The target was a nuclear transport factor 2 family protein from Chromatiales.

Target sequence: MADLEGKIADFLHDRQELLQCAGGQGHWQADSMEFDILETGERTVIIVIRFIEVMMDPDGQVDRCARMRLELDEFGEIVAARVC

Starting nanobody, numbered sequentially along the chain: QVQLQESGGGLVQPGSSLRLSCAASGFTFSRVFMHWVRQAPGKGPEWVSIITAKGRIKNYATSVKGRFSISRDNPSKTLYLQMNSLRPEDSAVYYCAREKADPDSDYFSETNEYYRGQGTQVTVSS

The two are predicted to dock like this:
């Protein structure tokens, strides 16, 4: 149980460019990213990710979320991710 | 139905402190980033602070940084704003808020629309 969450956290930490697909055109605060597991299947995991986007407005900050589908290989390693 | 209820406002002197509370129901509070916003008479809404769902990251508007502190207690579904060194220009109705997009069911959150409560009045009089 904690193994899967840890693997997802590590994967997202290493793949922060995926936030570009999920967010708008502002500046992402990468250390604000959080996720929850929504579903687990045989070799798929659906998560929601959330993060803060800093807009150009004075002190404008918004939160964004996106669903992400993760695919696992037969060894339980994440081999693909789809945001959009 | 999303419900947010602010409390803890009042009439205080400059330099005083107040702690605002926001009781939340109708959604999974622990999965939602929360904001405080305020609105003074005759002015547009002003963003004040944001806190992440797990409480790890907290950001503040320049005008309140160093004086205000946002926090949350997820088991009790309560959001807080500790306001120290209050000034007359902090006088406003304060609202807790969340993005209307539902991260659990929506694929993409681009509405920039917020649920908020009825607000709680803070008045700092000299």
């Amino acid at each position: 149980m904690a193994d899967l969450e840890g693997k997802i956290a590590d994967f997202l930490h290493d793949r922060q460019e995926l936030l570009q697909c999920a967010g708008g055109q502002g500046h992402w605060q990468a250390d604000s990213m959080e996720f929850d597991i929504l579903e687990t299947g045989e070799r798929t995991v659906i998560i929601v990710i959330r993060f803060i986007e800093v807009m150009m407005d004075p002190d404008g900050q918004v939160d964004r979320c996106a669903r992400m589908r993760l695919e696992l290989d037969e060894f339980g390693e994440i081999v693909a991710a789809r945001v959009c | 139905q999303v419900q947010l209820q602010e409390s803890g406002g009042g009439l205080v002197q400059p330099g005083s402190s107040l702690r605002l509370s926001c009781a939340a129901s109708g959604f999974t509070f622990s999965r939602v980033f929360m904001h405080w916003v305020r609105q003074a008479p005759g002015k547009g809404p002003e963003w004040v602070s944001i806190i992440t769902a797990k409480g790890r990251i907290k950001n503040y508007a320049t005008s309140v940084k160093g004086r205000f502190s946002i926090s949350r207690d997820n088991p009790s579904k309560t959001l807080y704003l500790q306001m120290n060194s209050l000034r007359p220009e902090d006088s406003a109705v304060y609202y807790c808020a969340r993005e209307k997009a539902d991260p659990d069911s929506d694929y993409f959150s681009e509405t920039n629309e917020y649920y908020r409560g009825q607000g709680t009045q803070v008045t700092v009089s000299s």

All structures and effects of sequence changes were inferred from computational predictions, and none was measured.

## Mutant 1: A53S and Y107S

Binder A53, in CDR2, formed a backbone hydrogen bond to target E34, while Y107, in CDR3, lay against target R67 and C84. We would call A53S with Y107S neutral for predicted binding, and the starting design remained the parent, the best design so far. S53 kept the bond, which needs no particular side chain. S107 had no stable contact, but new packing elsewhere, including binder F108 against target C65, may have compensated.

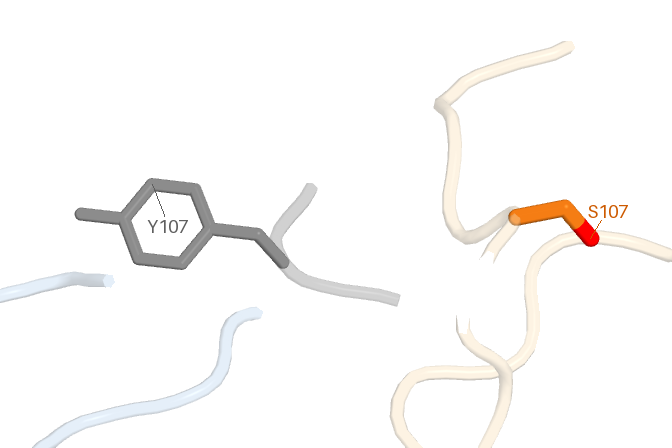
Y107S, with the old binder overlaid on the new pose and the old side chain gray and the new orange; target residues, blue in close-ups, are too distant to appear. Only one of the repeated predictions is pictured each time, with dashes for its possible hydrogen bonds; the text counts only contacts that most of the models share.

## Mutant 2: R31N and I57S

Binder R31, in CDR1, rested on target D36 and hydrogen-bonded through its backbone to target R50; I57, in CDR2, covered target D31 and S32. The R31N/I57S mutant was scored as strongly detrimental to predicted binding and was discarded. It could not be placed reliably on the target. Shrinking isoleucine to serine may have removed useful packing, but the replacements were not separated.

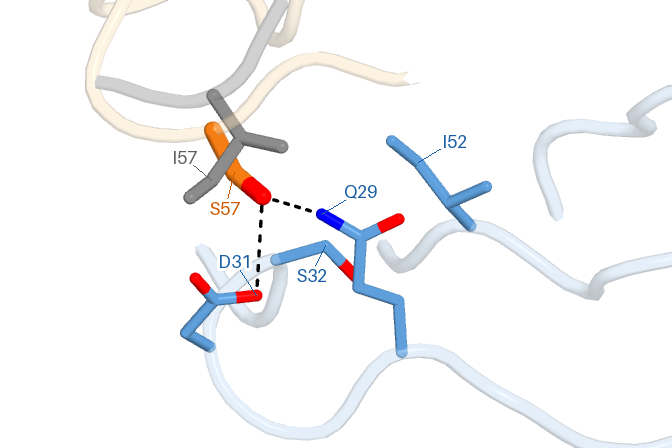
I57S, with target Q29, D31, S32 and I52.

## Mutant 3: S105N

Binder S105, in CDR3, only grazed target R67. The prediction marked S105N as probably a neutral change, and the parent was kept. N105 found no lasting partner. Elsewhere, binder Y107 lost its packing while K54 gained a hydrogen bond to the target F35 backbone, among other shifts with no evident net effect.

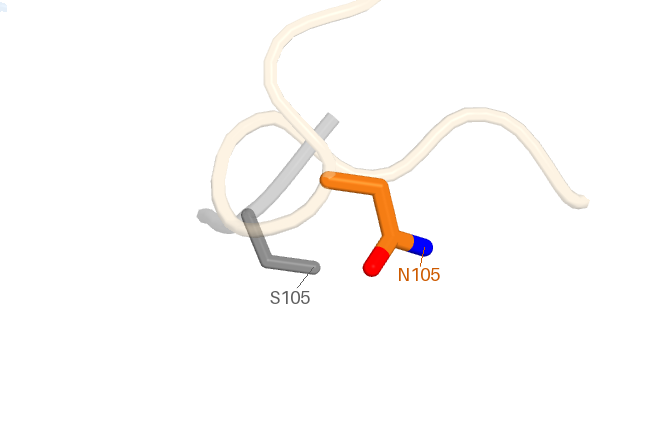
S105N, with no target residue near enough to draw.

## Mutant 4: S105T

S105T added a methyl group to the same binder serine at the fringe of target R67. We would rate it neutral for modelled binding, so the parent stood. Threonine made no stable contact either, suggesting that this position contributed little.

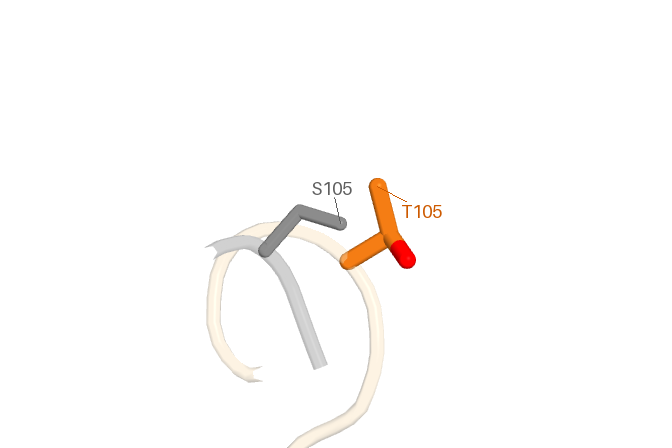
S105T, with no target residue within drawing range.

## Mutant 5: E99N

Binder E99, in CDR3, held its negative charge close to that of target D63. The computed verdict on E99N was beneficial, and this mutant became the parent. N99 hydrogen-bonded to the D63 backbone, and binder F33 gained packing against target E34. The shorter, uncharged amide probably helped by exchanging repulsion for a favorable polar contact.

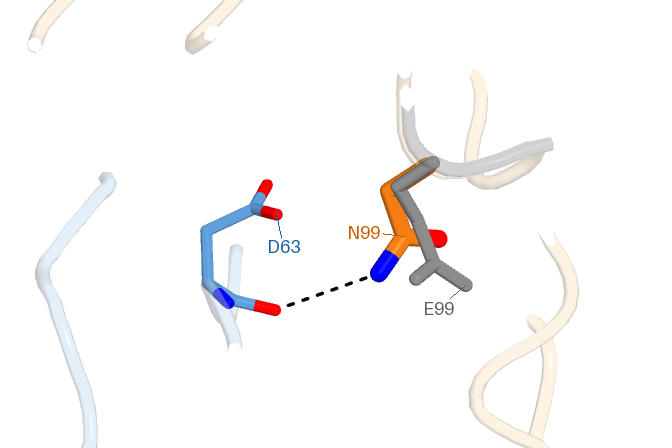
E99N, with target D63.

## Mutant 6: F33L and Y114R

Binder F33, in CDR1, sat against target E34, R50, F51, I52 and D63, and Y114, in CDR3, hydrogen-bonded to D63. F33L with Y114R was predicted to give a much worse binder and was dropped. L33 retained only R50 and D63, R114 merely brushed target Q61 and V62, and binder W47 and T62 lost contacts with target D59. Leucine probably could not cover the strand surface as the aromatic ring had, although Y114R may have contributed.

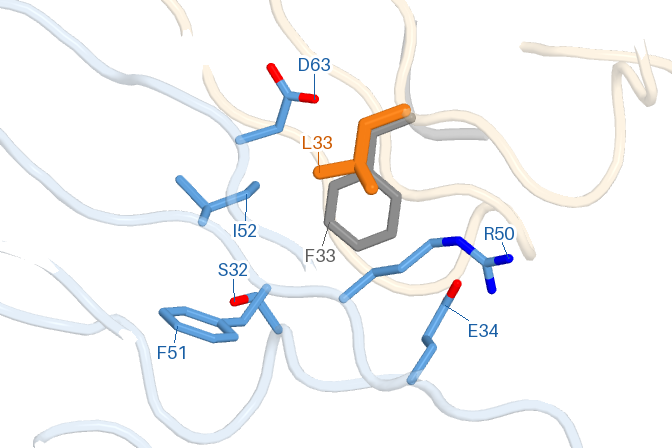
F33L, with target S32, E34, R50, F51, I52 and D63.

## Mutant 7: F108M and Y114Q

In the binder's CDR3, F108 leaned on target C65 and Y114 hydrogen-bonded to target D63. We would call F108M with Y114Q neutral for predicted binding, and neither was retained. M108 lay against target A22 and A66, while Q114 had no persistent contact. The tyrosine's bond thus appeared dispensable, pointing to F33L or the introduced arginine as the cause of the preceding loss.

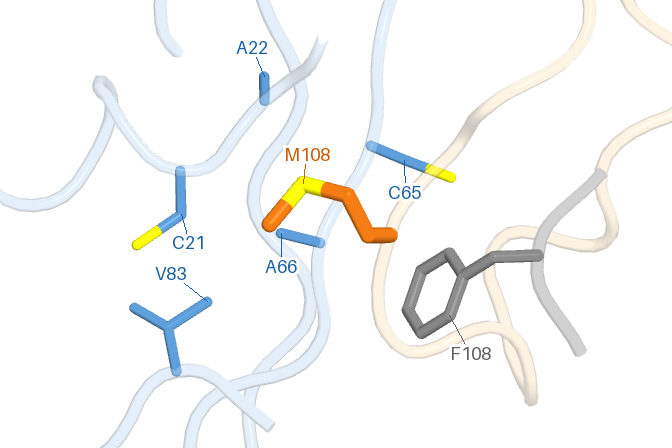
F108M, with the old binder overlaid on the new pose, and target C21, A22, C65, A66 and V83.

## Mutant 8: N112E

Binder N112, in CDR3, made only glancing contact with target V62, D63 and R64. N112E was scored as inconsequential for predicted binding, leaving the parent unchanged. E112 settled against V62, and binder D106 against target C84. Any attraction of the new carboxylate to R64 may have been offset by neighboring D63.

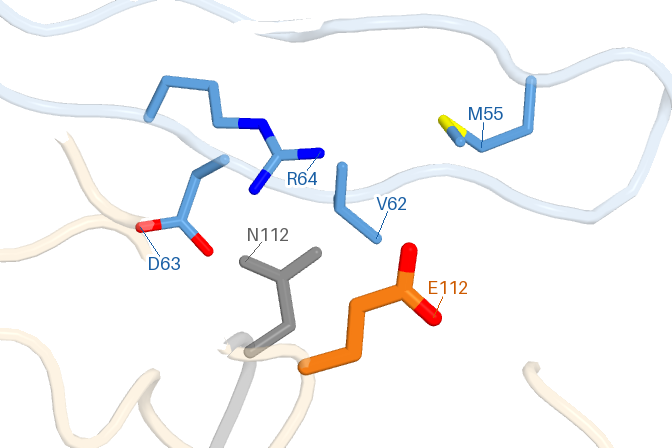
N112E, with target M55, V62, D63 and R64.

## Mutant 9: G55N and F108N

Binder G55, in CDR2, lightly touched target E34, and F108, in CDR3, rested on target C65. The prediction marked G55N with F108N as probably a better binder, and both joined E99N in the new parent. The asparagines only skimmed those same target residues, but binder K54 gained a salt bridge to target D36. N55 may have repositioned the adjacent lysine, or a polar side chain may have suited position 108; neither replacement could be credited alone.

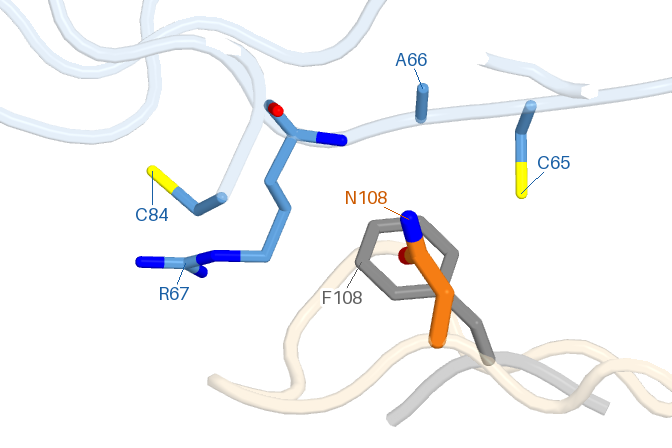
F108N, with target C65, A66, R67 and C84.

## Mutant 10: N99H and S105Y

In CDR3, binder N99 hydrogen-bonded to the target D63 backbone, and S105 grazed target R67. We would judge N99H with S105Y neutral for modelled binding, so the parent was kept. H99 packed against D63 without that bond, and Y105 found no stable partner. This suggested that removing the negative charge at position 99 had mattered more than the particular hydrogen bond.

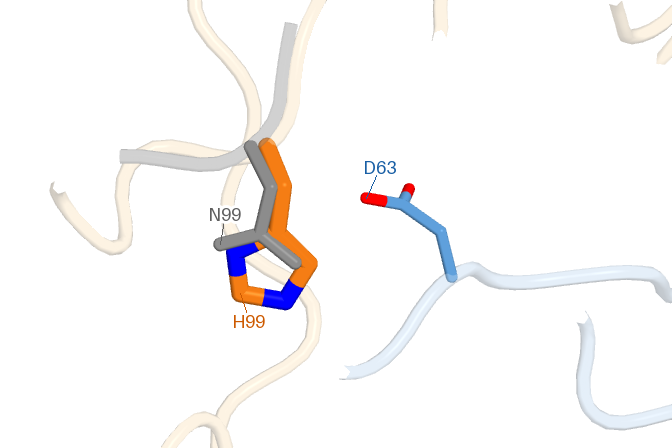
N99H, with target D63.

## Mutant 11: Y114N

In this parent, binder Y114 in CDR3 only brushed target V62 and D63. The computed effect of Y114N on binding was inconsequential, and it was not adopted. N114 made no lasting contact, again suggesting that the interface did not need an aromatic ring here.

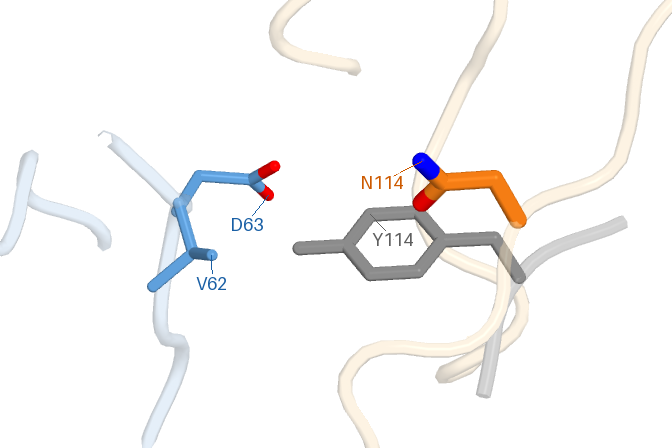
Y114N, with target V62 and D63.

## Mutant 12: T52A

Binder T52, in CDR2, hydrogen-bonded to target E34 and packed against E34 and target I52. T52A was marked as a probable loss in predicted binding and was rejected. A52 scarcely reached E34, and binder R56 lost its packing and salt bridge with that glutamate. Threonine offers a hydroxyl to the carboxylate and a methyl for packing, and it probably also held E34 in position for R56.

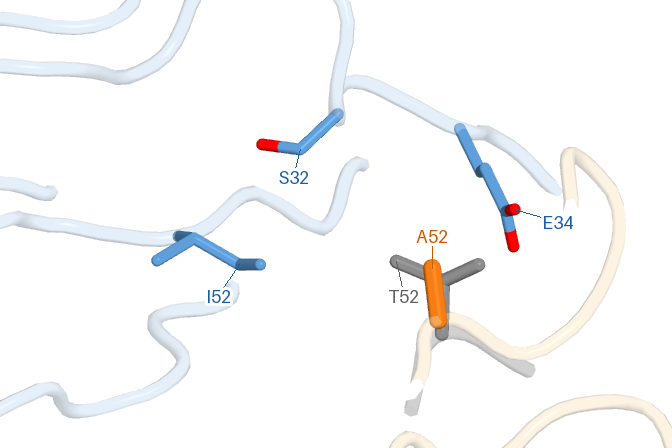
T52A, with target S32, E34 and I52.

## Mutant 13: V32L

Binder V32, in CDR1, made marginal contact with target R50. We would call V32L neutral for predicted binding, and the parent stood. L32 remained just as marginal, although binder A61 gained packing on target D59. The extra hydrophobic bulk apparently found little target surface to cover.

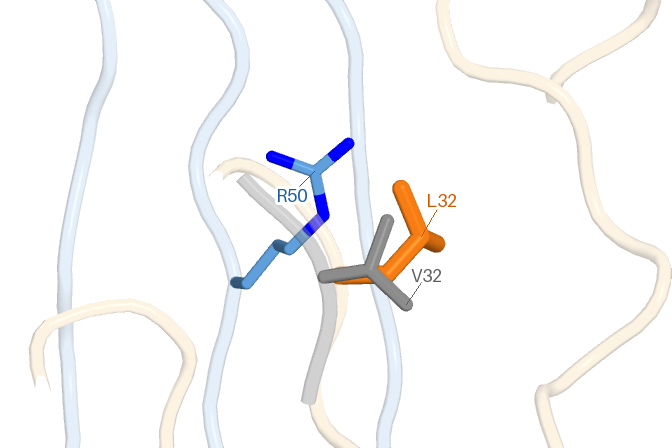
V32L, with target R50.

## Mutant 14: R31D

R31D reversed the charge of a binder CDR1 residue that lay against target D36 and bonded through its backbone to target R50. The predicted verdict was inconsequential, and arginine was retained. D31 kept the backbone bond despite placing a like charge near D36. The main chain therefore seemed to matter most here, making I57S the likelier cause of the loss in mutant 2, though not a proven one.

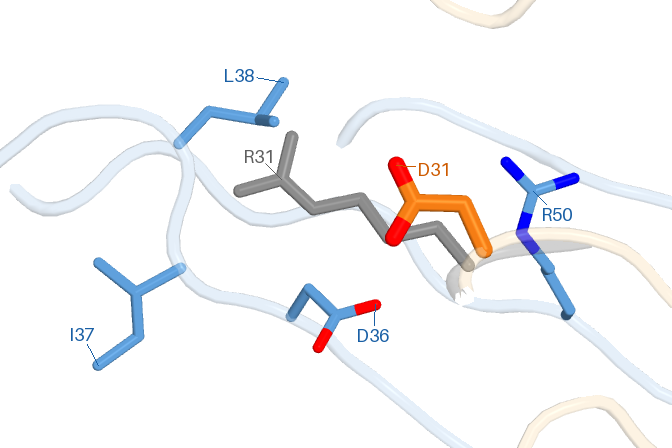
R31D, with target D36, I37, L38 and R50.

## Mutant 15: N59T and N99Y

Binder N59, in CDR2, hydrogen-bonded to target Q29 and Q61 and rested on Q61; N99, in CDR3, bonded to the target D63 backbone. The prediction marked N59T with N99Y as probably a worse binder, and it was set aside. T59 kept Q61 but lost Q29, and Y99 traded its bond for packing on target V62. Binder I50 gained packing, while T52 lost its contact with target I52. The missing polar contacts or the tyrosine's bulk could have been responsible.

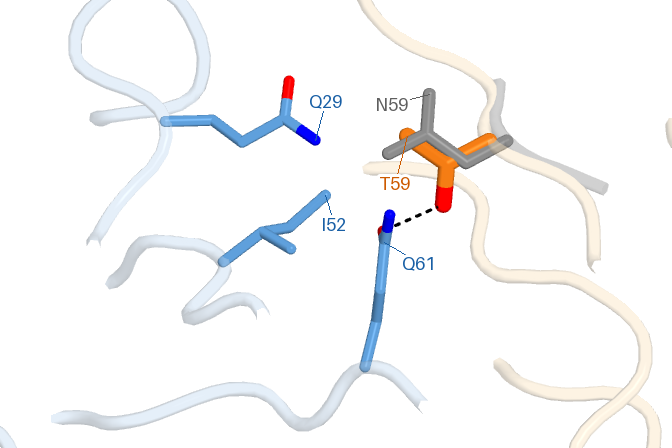
N59T, with target Q29, I52 and Q61.

## Mutant 16: H35Y

Binder H35, in CDR1, lay against target V62 and hydrogen-bonded to target D63. We would rate H35Y neutral for computed binding, and histidine stayed. Y35 preserved these interactions and added packing on D63 and a bond to its backbone. The contacts did not explain why this brought no gain.

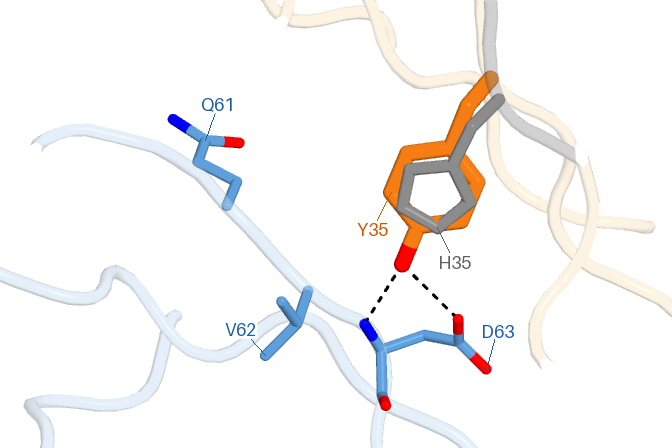
H35Y, with target Q61, V62 and D63.

## Final design and target preferences

The best design was mutant 9, carrying G55N, E99N and F108N. Its predicted binding was far better than that of the starting nanobody, and its interface was modelled with moderate confidence.

Final sequence: QVQLQESGGGLVQPGSSLRLSCAASGFTFSRVFMHWVRQAPGKGPEWVSIITAKNRIKNYATSVKGRFSISRDNPSKTLYLQMNSLRPEDSAVYYCARNKADPDSDYNSETNEYYRGQGTQVTVSS

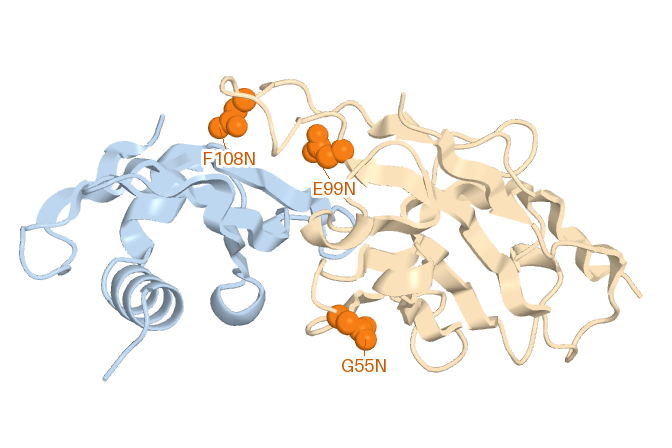
The final complex, with the target pale blue, the binder pale orange and side chains that differ from the start as orange spheres.

The predictions favored a binder anchored by CDR1 and CDR2. They supported a small hydroxyl-bearing side chain at binder position 52, engaging target E34 alongside binder R56 and the backbone of A53 and K54. Paired replacements suggested, less directly, an aromatic ring at 33 over target R50, F51 and I52, a hydrophobic side chain at 57 against the helical target residues D31 and S32, and an amide at 59 reaching target Q29 and Q61. In the final model, binder K54 also paired with target D36, and framework residues W47 and T62 met target D59, although these positions were never varied.

Near target D63, the predictions favored an uncharged polar residue such as asparagine at binder position 99 and accepted histidine or tyrosine at 35. Asparagines at 55 and 108 were favored as a pair, while the replacements tried alone at 31, 32, 105, 112 and 114 made little difference. The changes to avoid were an acidic side chain at 99, truncation of T52 and, with less certainty, smaller side chains at 33 and 57 or threonine at 59 combined with tyrosine at 99.